# Mutating a nanobody against an ABM domain protein

An aspartate between two leucines stood out on the target, an ABM domain-containing protein from Gammaproteobacteria. It lay in a strand beside a helical surface that mixed hydrophobic and acidic side chains. All structures and effects on binding described here are a prediction model's presumably sensible guesses, and none was measured.

Target sequence: MTQQQPVTHLAFIRASNGRSAELGVRLRDLLEPSLRAPGCLSFSVQRSQVDADLWLLSGSWSDERAMSGYFASPTLDVFGELVQERVVSSLDLHTFA

Starting nanobody: EVQLVESGGGLVQPGRSLTLSCAASGFSISGFAMGWYRQAPGKQRELVAAIIRGETGYADSVKGRFTISRDNAKNSIYLQMNSLRPEDTALYYCAIGLGPGVGPGSDFRVLYWGQGTQVTVSS

Predicted starting complex, target first:
Amino acid sequence: MTQQQPVTHLAFIRASNGRSAELGVRLRDLLEPSLRAPGCLSFSVQRSQVDADLWLLSGSWSDERAMSGYFASPTLDVFGELVQERVVSSLDLHTFA
Amino acid sequence: EVQLVESGGGLVQPGRSLTLSCAASGFSISGFAMGWYRQAPGKQRELVAAIIRGETGYADSVKGRFTISRDNAKNSIYLQMNSLRPEDTALYYCAIGLGPGVGPGSDFRVLYWGQGTQVTVSS
Repeated sequence: MTQQQPVTHLAFIRASNGRSAELGVRLRDLLEPSLRAPGCLSFSVQRSQVDADLWLLSGSWSDERAMSGYFASPTLDVFGELVQERVVSSLDLHTFA
Repeated sequence: EVQLVESGGGLVQPGRSLTLSCAASGFSISGFAMGWYRQAPGKQRELVAAIIRGETGYADSVKGRFTISRDNAKNSIYLQMNSLRPEDTALYYCAIGLGPGVGPGSDFRVLYWGQGTQVTVSS
């Protein structure tokens, strides 16, 4: 039997000037499909209490395979759009096991 | 508005070197995964090299010959390709994306591709 080890990702996402409210709407739309994704244990979207342009996405997954499948899924196509539309100015992703 | 512009491709003899450059505009590359993919005629696009923050990963076929680097001040990444072989012939794409891992054989999720620059290694 393959041993499963939960994994977590944290994505720090900065809105472009004047785009934080729009970014928030777009990110919160990810909640339902992400929570339904195979192996998702938790998923959240939060804004920094002191920096209105800074957002945090965090997700926990049953194992590395589940998280990798999520990252390959169409659910994340919106990030390409957000970059192209200049809604997001930076993104910093970290993973933990 | 977002652009990734590759340059530095060309025709070279086996054993020679080339440096590819990819300049990004419209956003900061800091914090994103970035890398180089290549596609030979009739083949699937494959990862060549990736860089996330300071960690790098390479396809086995290029380890020891290719080096990826990042210059955040110039908003650019580079691929130094040494000891080129005919099998390195391909269209080389710069890519930006989400990079949870750069381990052996791992791709990052590409969000945006450049247009590509051709590298041809031939006698």

Residues are numbered sequentially along each chain, not by an antibody scheme. Each mutant was made from the template, the best design up to that point, and compared with it.

## F32L, R53G, G99E and R109Y

In the binder's CDR1, F32 rested on target V83, S90 and L91. In CDR2, R53 formed a salt bridge with target D92, hydrogen-bonded to the L93 backbone and lay against H94. In CDR3, G99 grazed target L93, while R109 engaged F71, S73 and D77.

The mutant was strongly disfavored by the calculation. No reliable pose emerged, so losing both arginines was a plausible cause, but no single mutation could be blamed.

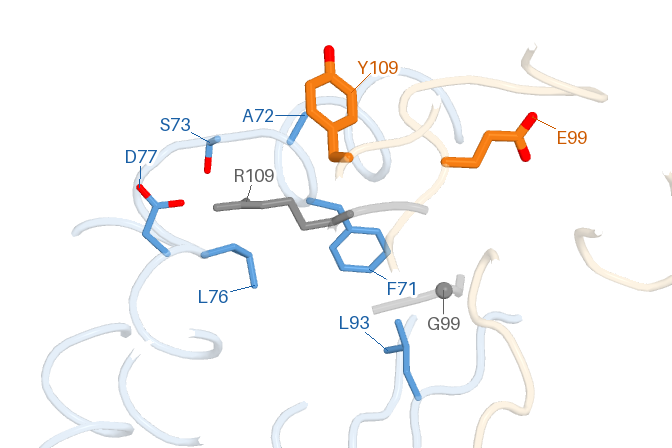
R109Y and G99E are shown with old side chains gray, new ones orange, and target F71, S73, D77 and L93 blue. Only one of the repeated predictions is pictured each time, with dashes for its possible hydrogen bonds; the discussion ignores those that don't recur across predictions.

## G31P

Binder G31, in CDR1, only brushed target L91, D92 and L93. Proline was predicted to be neutral and was not kept. It packed against target L93 in a shifted pose, where new backbone hydrogen bonds to target S89 and L91 may have offset losses that included the salt bridge to D92.

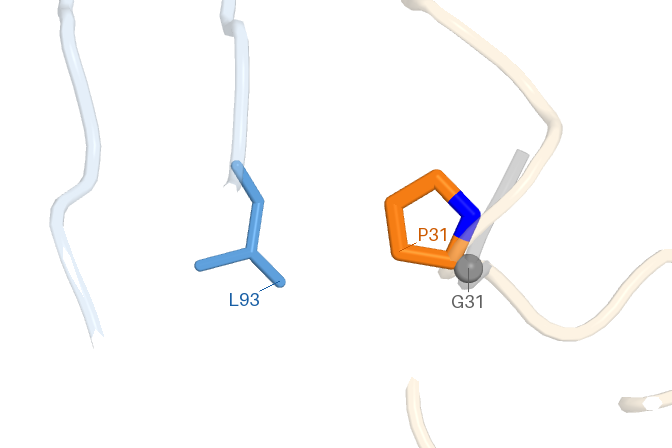
G31P appears beside target L93, with the old binder laid onto the new pose.

## S30V

Neighboring binder S30 made glancing contact with target L91. Valine came out level with the template, which was retained. It merely skimmed target L91 and D92, probably burying too little surface to matter.

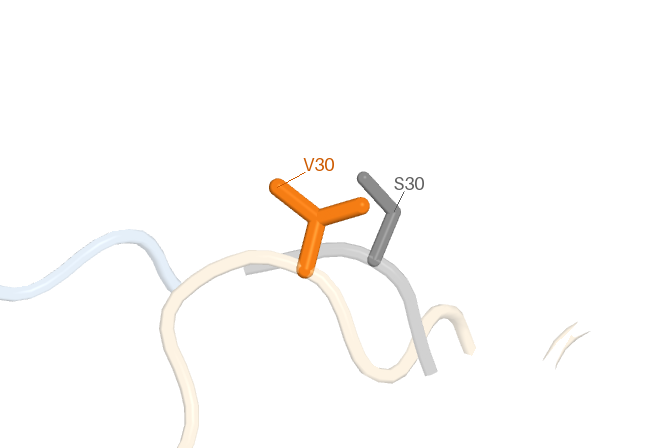
S30V is shown with no target residue close enough to draw.

## L111V

Binder L111, in CDR3, sat against F79 and G80 on a target helix. The mutation was predicted to be highly beneficial, and this mutant became the template.

Valine kept only the F79 contact. Meanwhile, the backbones of binder G26 and G31 gained hydrogen bonds to target R86 and L91, respectively, and binder F32 reached target V88. The shorter side chain may have let CDR1 settle against the strand.

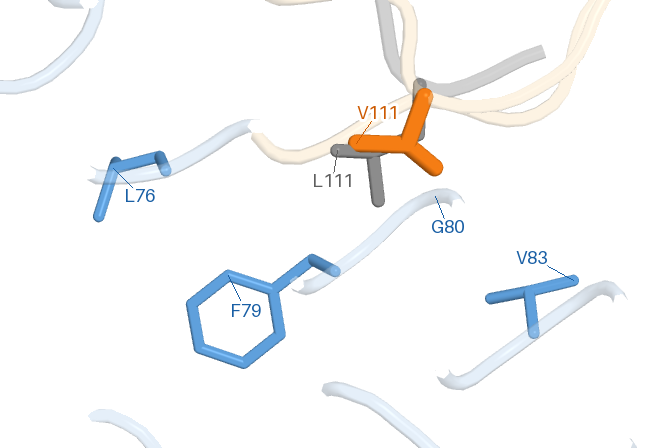
L111V is shown with target L76, F79, G80 and V83.

## R53S and G101L

Binder R53 held target D92, L93 and H94, whereas G101 in CDR3 had no lasting partner. The pair came out behind in the prediction. Serine scarcely reached the strand, leucine met target F71, and binder D107 lost its hydrogen bond to target S68. The missing salt bridge was a plausible cost, though either mutation could have contributed.

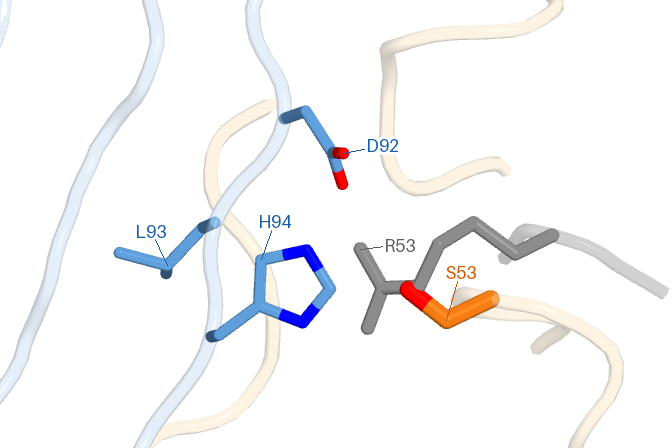
R53S is shown with target D92, L93 and H94.

## R53Y and R109V

Binder R53 paired with target D92. R109 paired with target D77, touched L76 and hydrogen-bonded to the F71 and S73 backbones. Replacing both was predicted to be severely deleterious. Tyrosine lay against target D92 and valine against F71 and L93, but uncharged packing apparently could not replace two salt bridges and the accompanying hydrogen bonds.

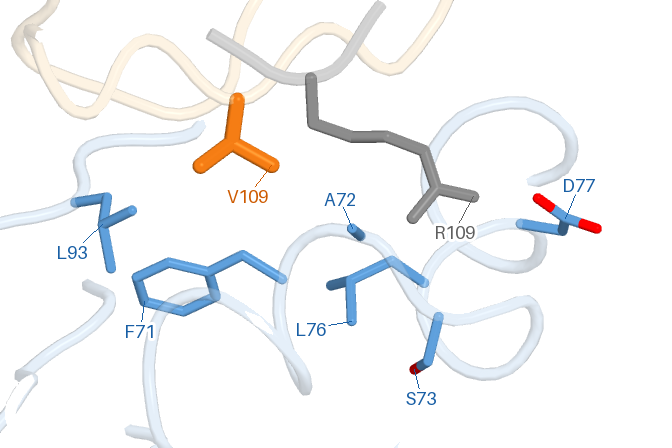
R109V appears among target F71, S73, L76, D77 and L93.

## S28T, E55R, D107G and V111L

Binder S28 in CDR1 grazed target S89, and E55 in CDR2 had no stable contact. In CDR3, D107 hydrogen-bonded to target S68, and V111 touched F79. The calculation disfavored this mutant.

T28 gained a backbone hydrogen bond to target S89, while R55 and G107 held nothing. Leucine regained target G80, and the three CDR1 contacts that had arrived with valine disappeared, suggesting that the reversion contributed.

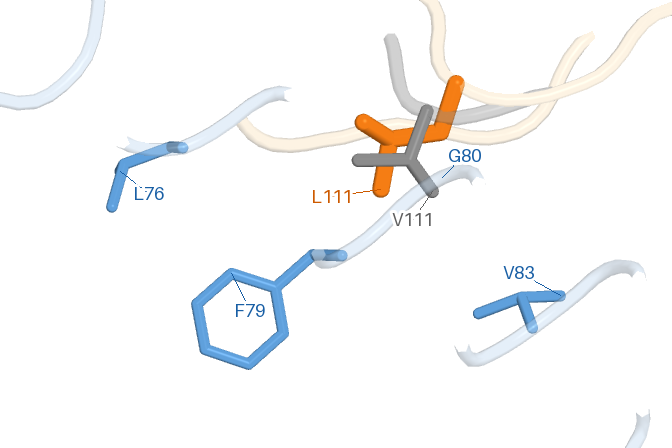
V111L is shown with target L76, F79, G80 and V83.

## G101L

Binder G101, which lacked a steady target contact, was now mutated alone. The mutant came out behind. Leucine found no lasting partner either. Binder S28 and V102 gained contacts, but the CDR1 contacts that had arrived with V111 were lost, hinting at an indirect effect of loop shape in this template.

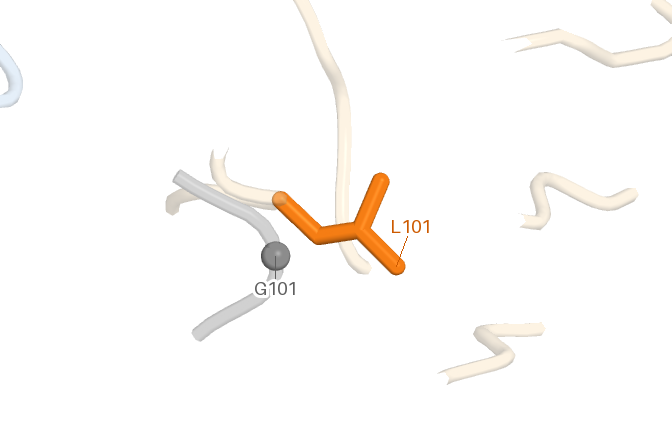
G101L is shown with the old binder laid onto the new pose and no target residue near enough to draw.

## L98M, P100A, V102S and D107R

Within CDR3, L98 touched target F79 and L93, P100 touched L93 and T95, V102 had no steady partner, and D107 bonded to S68. The combination was favored by the calculation and became the template.

M98 packed against target F79 and L91, A100 lay along L93 to T95, and S102 remained free. R107 formed a salt bridge with target E64 and contacted F71 and T95. A positive charge plausibly suited the vicinity of E64, although its contribution was not isolated.

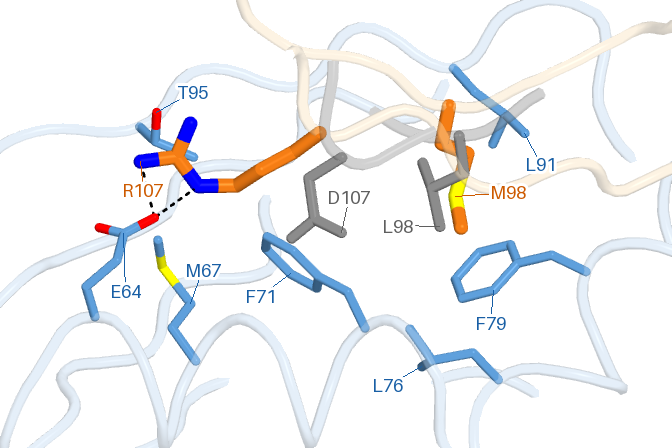
L98M and D107R appear with target E64, F71, F79, L91 and T95.

## G101L and S106P

Neither G101 nor S106 in the binder's CDR3 contacted the target consistently. The pair was predicted to be beneficial and was carried forward.

The new residues also lacked steady contacts, but binder R107 gained a hydrogen bond to target S68 while leaving T95. Proline restricts the backbone and may have reshaped the loop. Since G101L alone had been disfavored earlier, its effect may have depended on the surrounding sequence, or proline may have outweighed its cost.

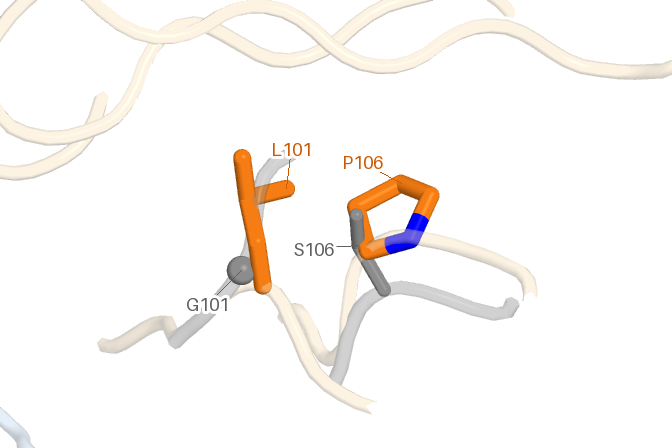
S106P and G101L are shown with no target residue within drawing range.

## G26R, G31K, R53L and F108I

The backbones of binder G26 and G31 bonded to target R86 and L91. R53 held target D92 to H94, and F108 in CDR3 brushed F71. This mutant fell far behind in the prediction.

K31 kept the backbone bond and added target S90, but L53 scarcely reached D92 and I108 had no partner. R26 placed a positive charge near target R86. Repulsion and the lost salt bridge were both likely costs.

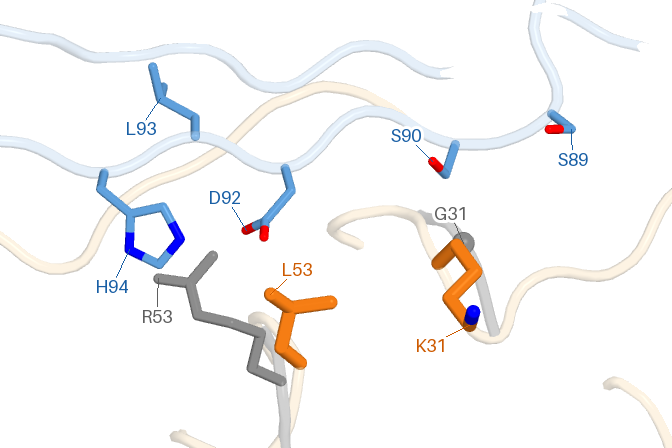
G31K and R53L appear with target S89, S90, D92, L93 and H94.

## G99L

Binder G99 lightly touched target L93. Leucine was predicted to be deleterious. It made no better contact, and binder R53 lost its hold on target L93 and H94. Added bulk in CDR3 thus seemed to disturb CDR2.

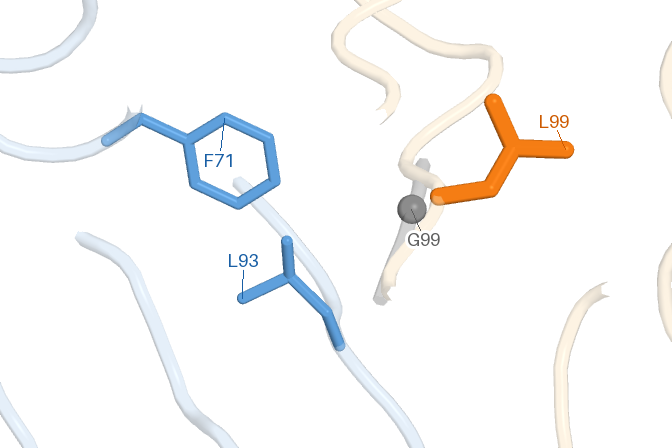
G99L is shown with target F71 and L93.

## M98F and V111L

Binder M98 lay against target F71, F79 and L91, and V111 against F79. The pair was predicted to be neutral, leaving the template unchanged. F98 contacted target L91 and L93, while L111 covered F79 and G80. This time the CDR1 contacts survived, so the cost of leucine at 111 apparently depended on its surroundings, perhaps including position 98.

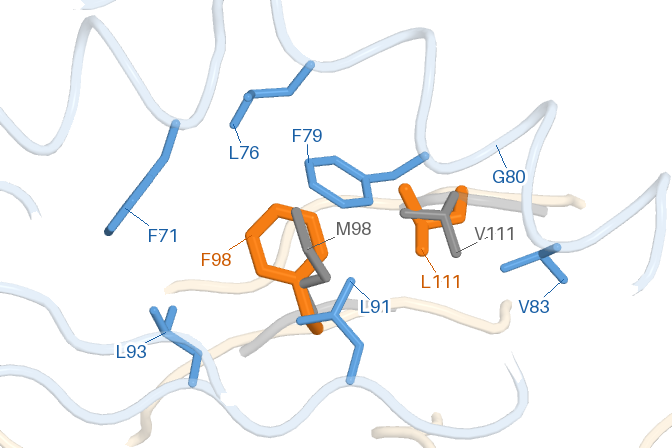
M98F and V111L appear with target F71, F79, G80, L91 and L93.

## F32I, R53F, R109Q and V111K

Binder F32 covered target V83 and V88 to L91, the two arginines paired with target D92 and D77, and V111 touched F79. The calculation heavily disfavored the mutant and gave no trustworthy pose. Removing both salt bridges while placing lysine at a hydrophobic contact was a possible explanation.

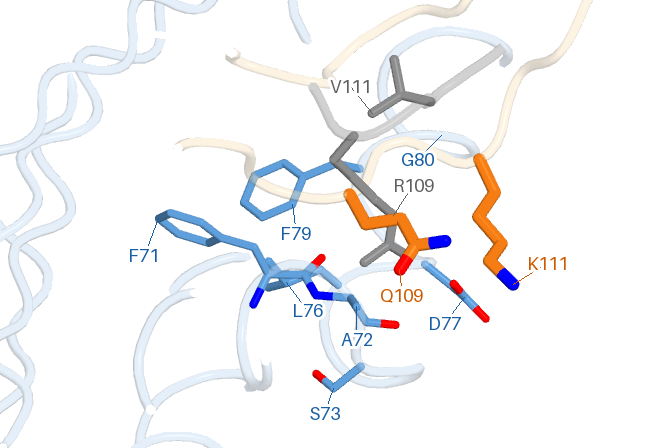
R109Q and V111K appear with target F71, S73, D77, F79 and G80.

## R53S and G99V

Binder R53 engaged target D92, L93 and H94, while G99 skimmed L93. The mutant came out far behind in the prediction. Serine lost those contacts, valine added none, and binder R107 left target F71. Lost polar contacts and extra bulk at 99 may both have counted.

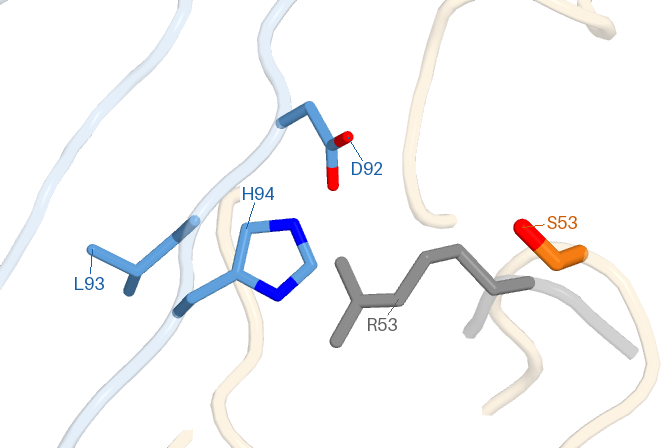
R53S appears beside target D92, L93 and H94.

## M98L, G99I, S102G and V111L

Binder M98 contacted target F71, F79 and L91, and V111 shared F79. G99 and S102 grazed target L93 and T95, respectively. The combination was predicted to be deleterious.

L98 retained only target F71, I99 made glancing contacts, G102 had none, and L111 added G80. Binder R107 also lost its bond to target S68. Thinner packing at 98 and crowding at 99 were plausible causes that could not be separated.

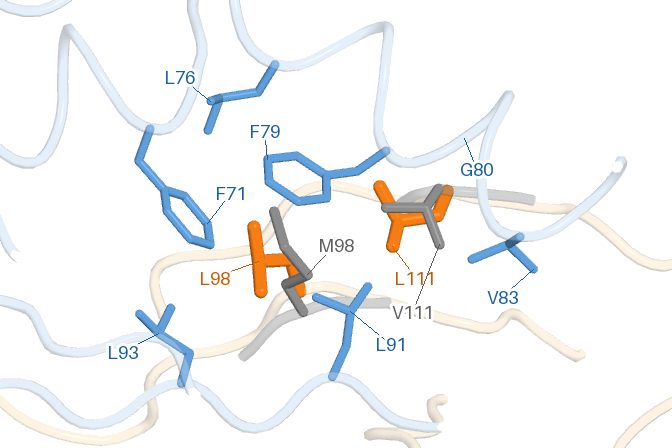
M98L and V111L appear with target F71, F79, G80, L91 and L93.

## The resulting design

The best design carried L98M, P100A, G101L, V102S, S106P, D107R and L111V, all in CDR3. It came out far ahead of the starting nanobody, with a confidently predicted interface.

Final sequence: EVQLVESGGGLVQPGRSLTLSCAASGFSISGFAMGWYRQAPGKQRELVAAIIRGETGYADSVKGRFTISRDNAKNSIYLQMNSLRPEDTALYYCAIGMGALSGPGPRFRVVYWGQGTQVTVSS

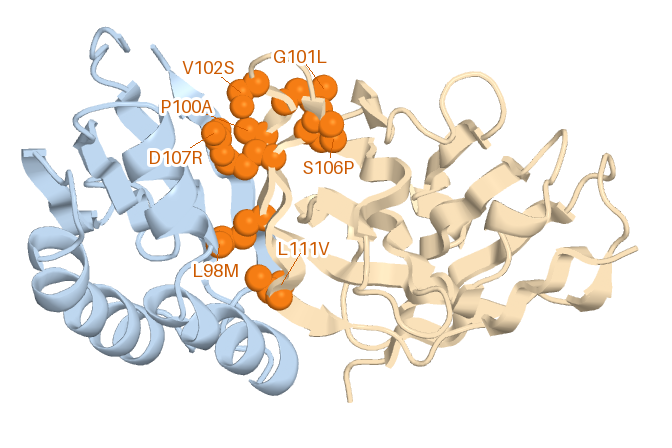
The final complex is shown with the target pale blue, the binder pale orange and side chains that differ from the start as orange spheres.

## What this target wanted from a binder

The predictions favored designs with arginines at binder positions 53, 107 and 109, facing target D92, E64 and D77, although none was tested alone. Hydrophobic side chains carried the packing: binder F32 on target V83 and V88 to L91, M98 on F71, F79 and L91, and a compact V111 on F79. Backbone hydrogen bonds tied binder G26 and G31 to target R86 and L91, and leucine at binder 101 was favored only alongside P106 in the remodelled loop.

The predictions argued against bulk at binder position 99 and against every combination that removed R53 or R109. More tentatively, they disfavored a positive charge beside target R86 or F79.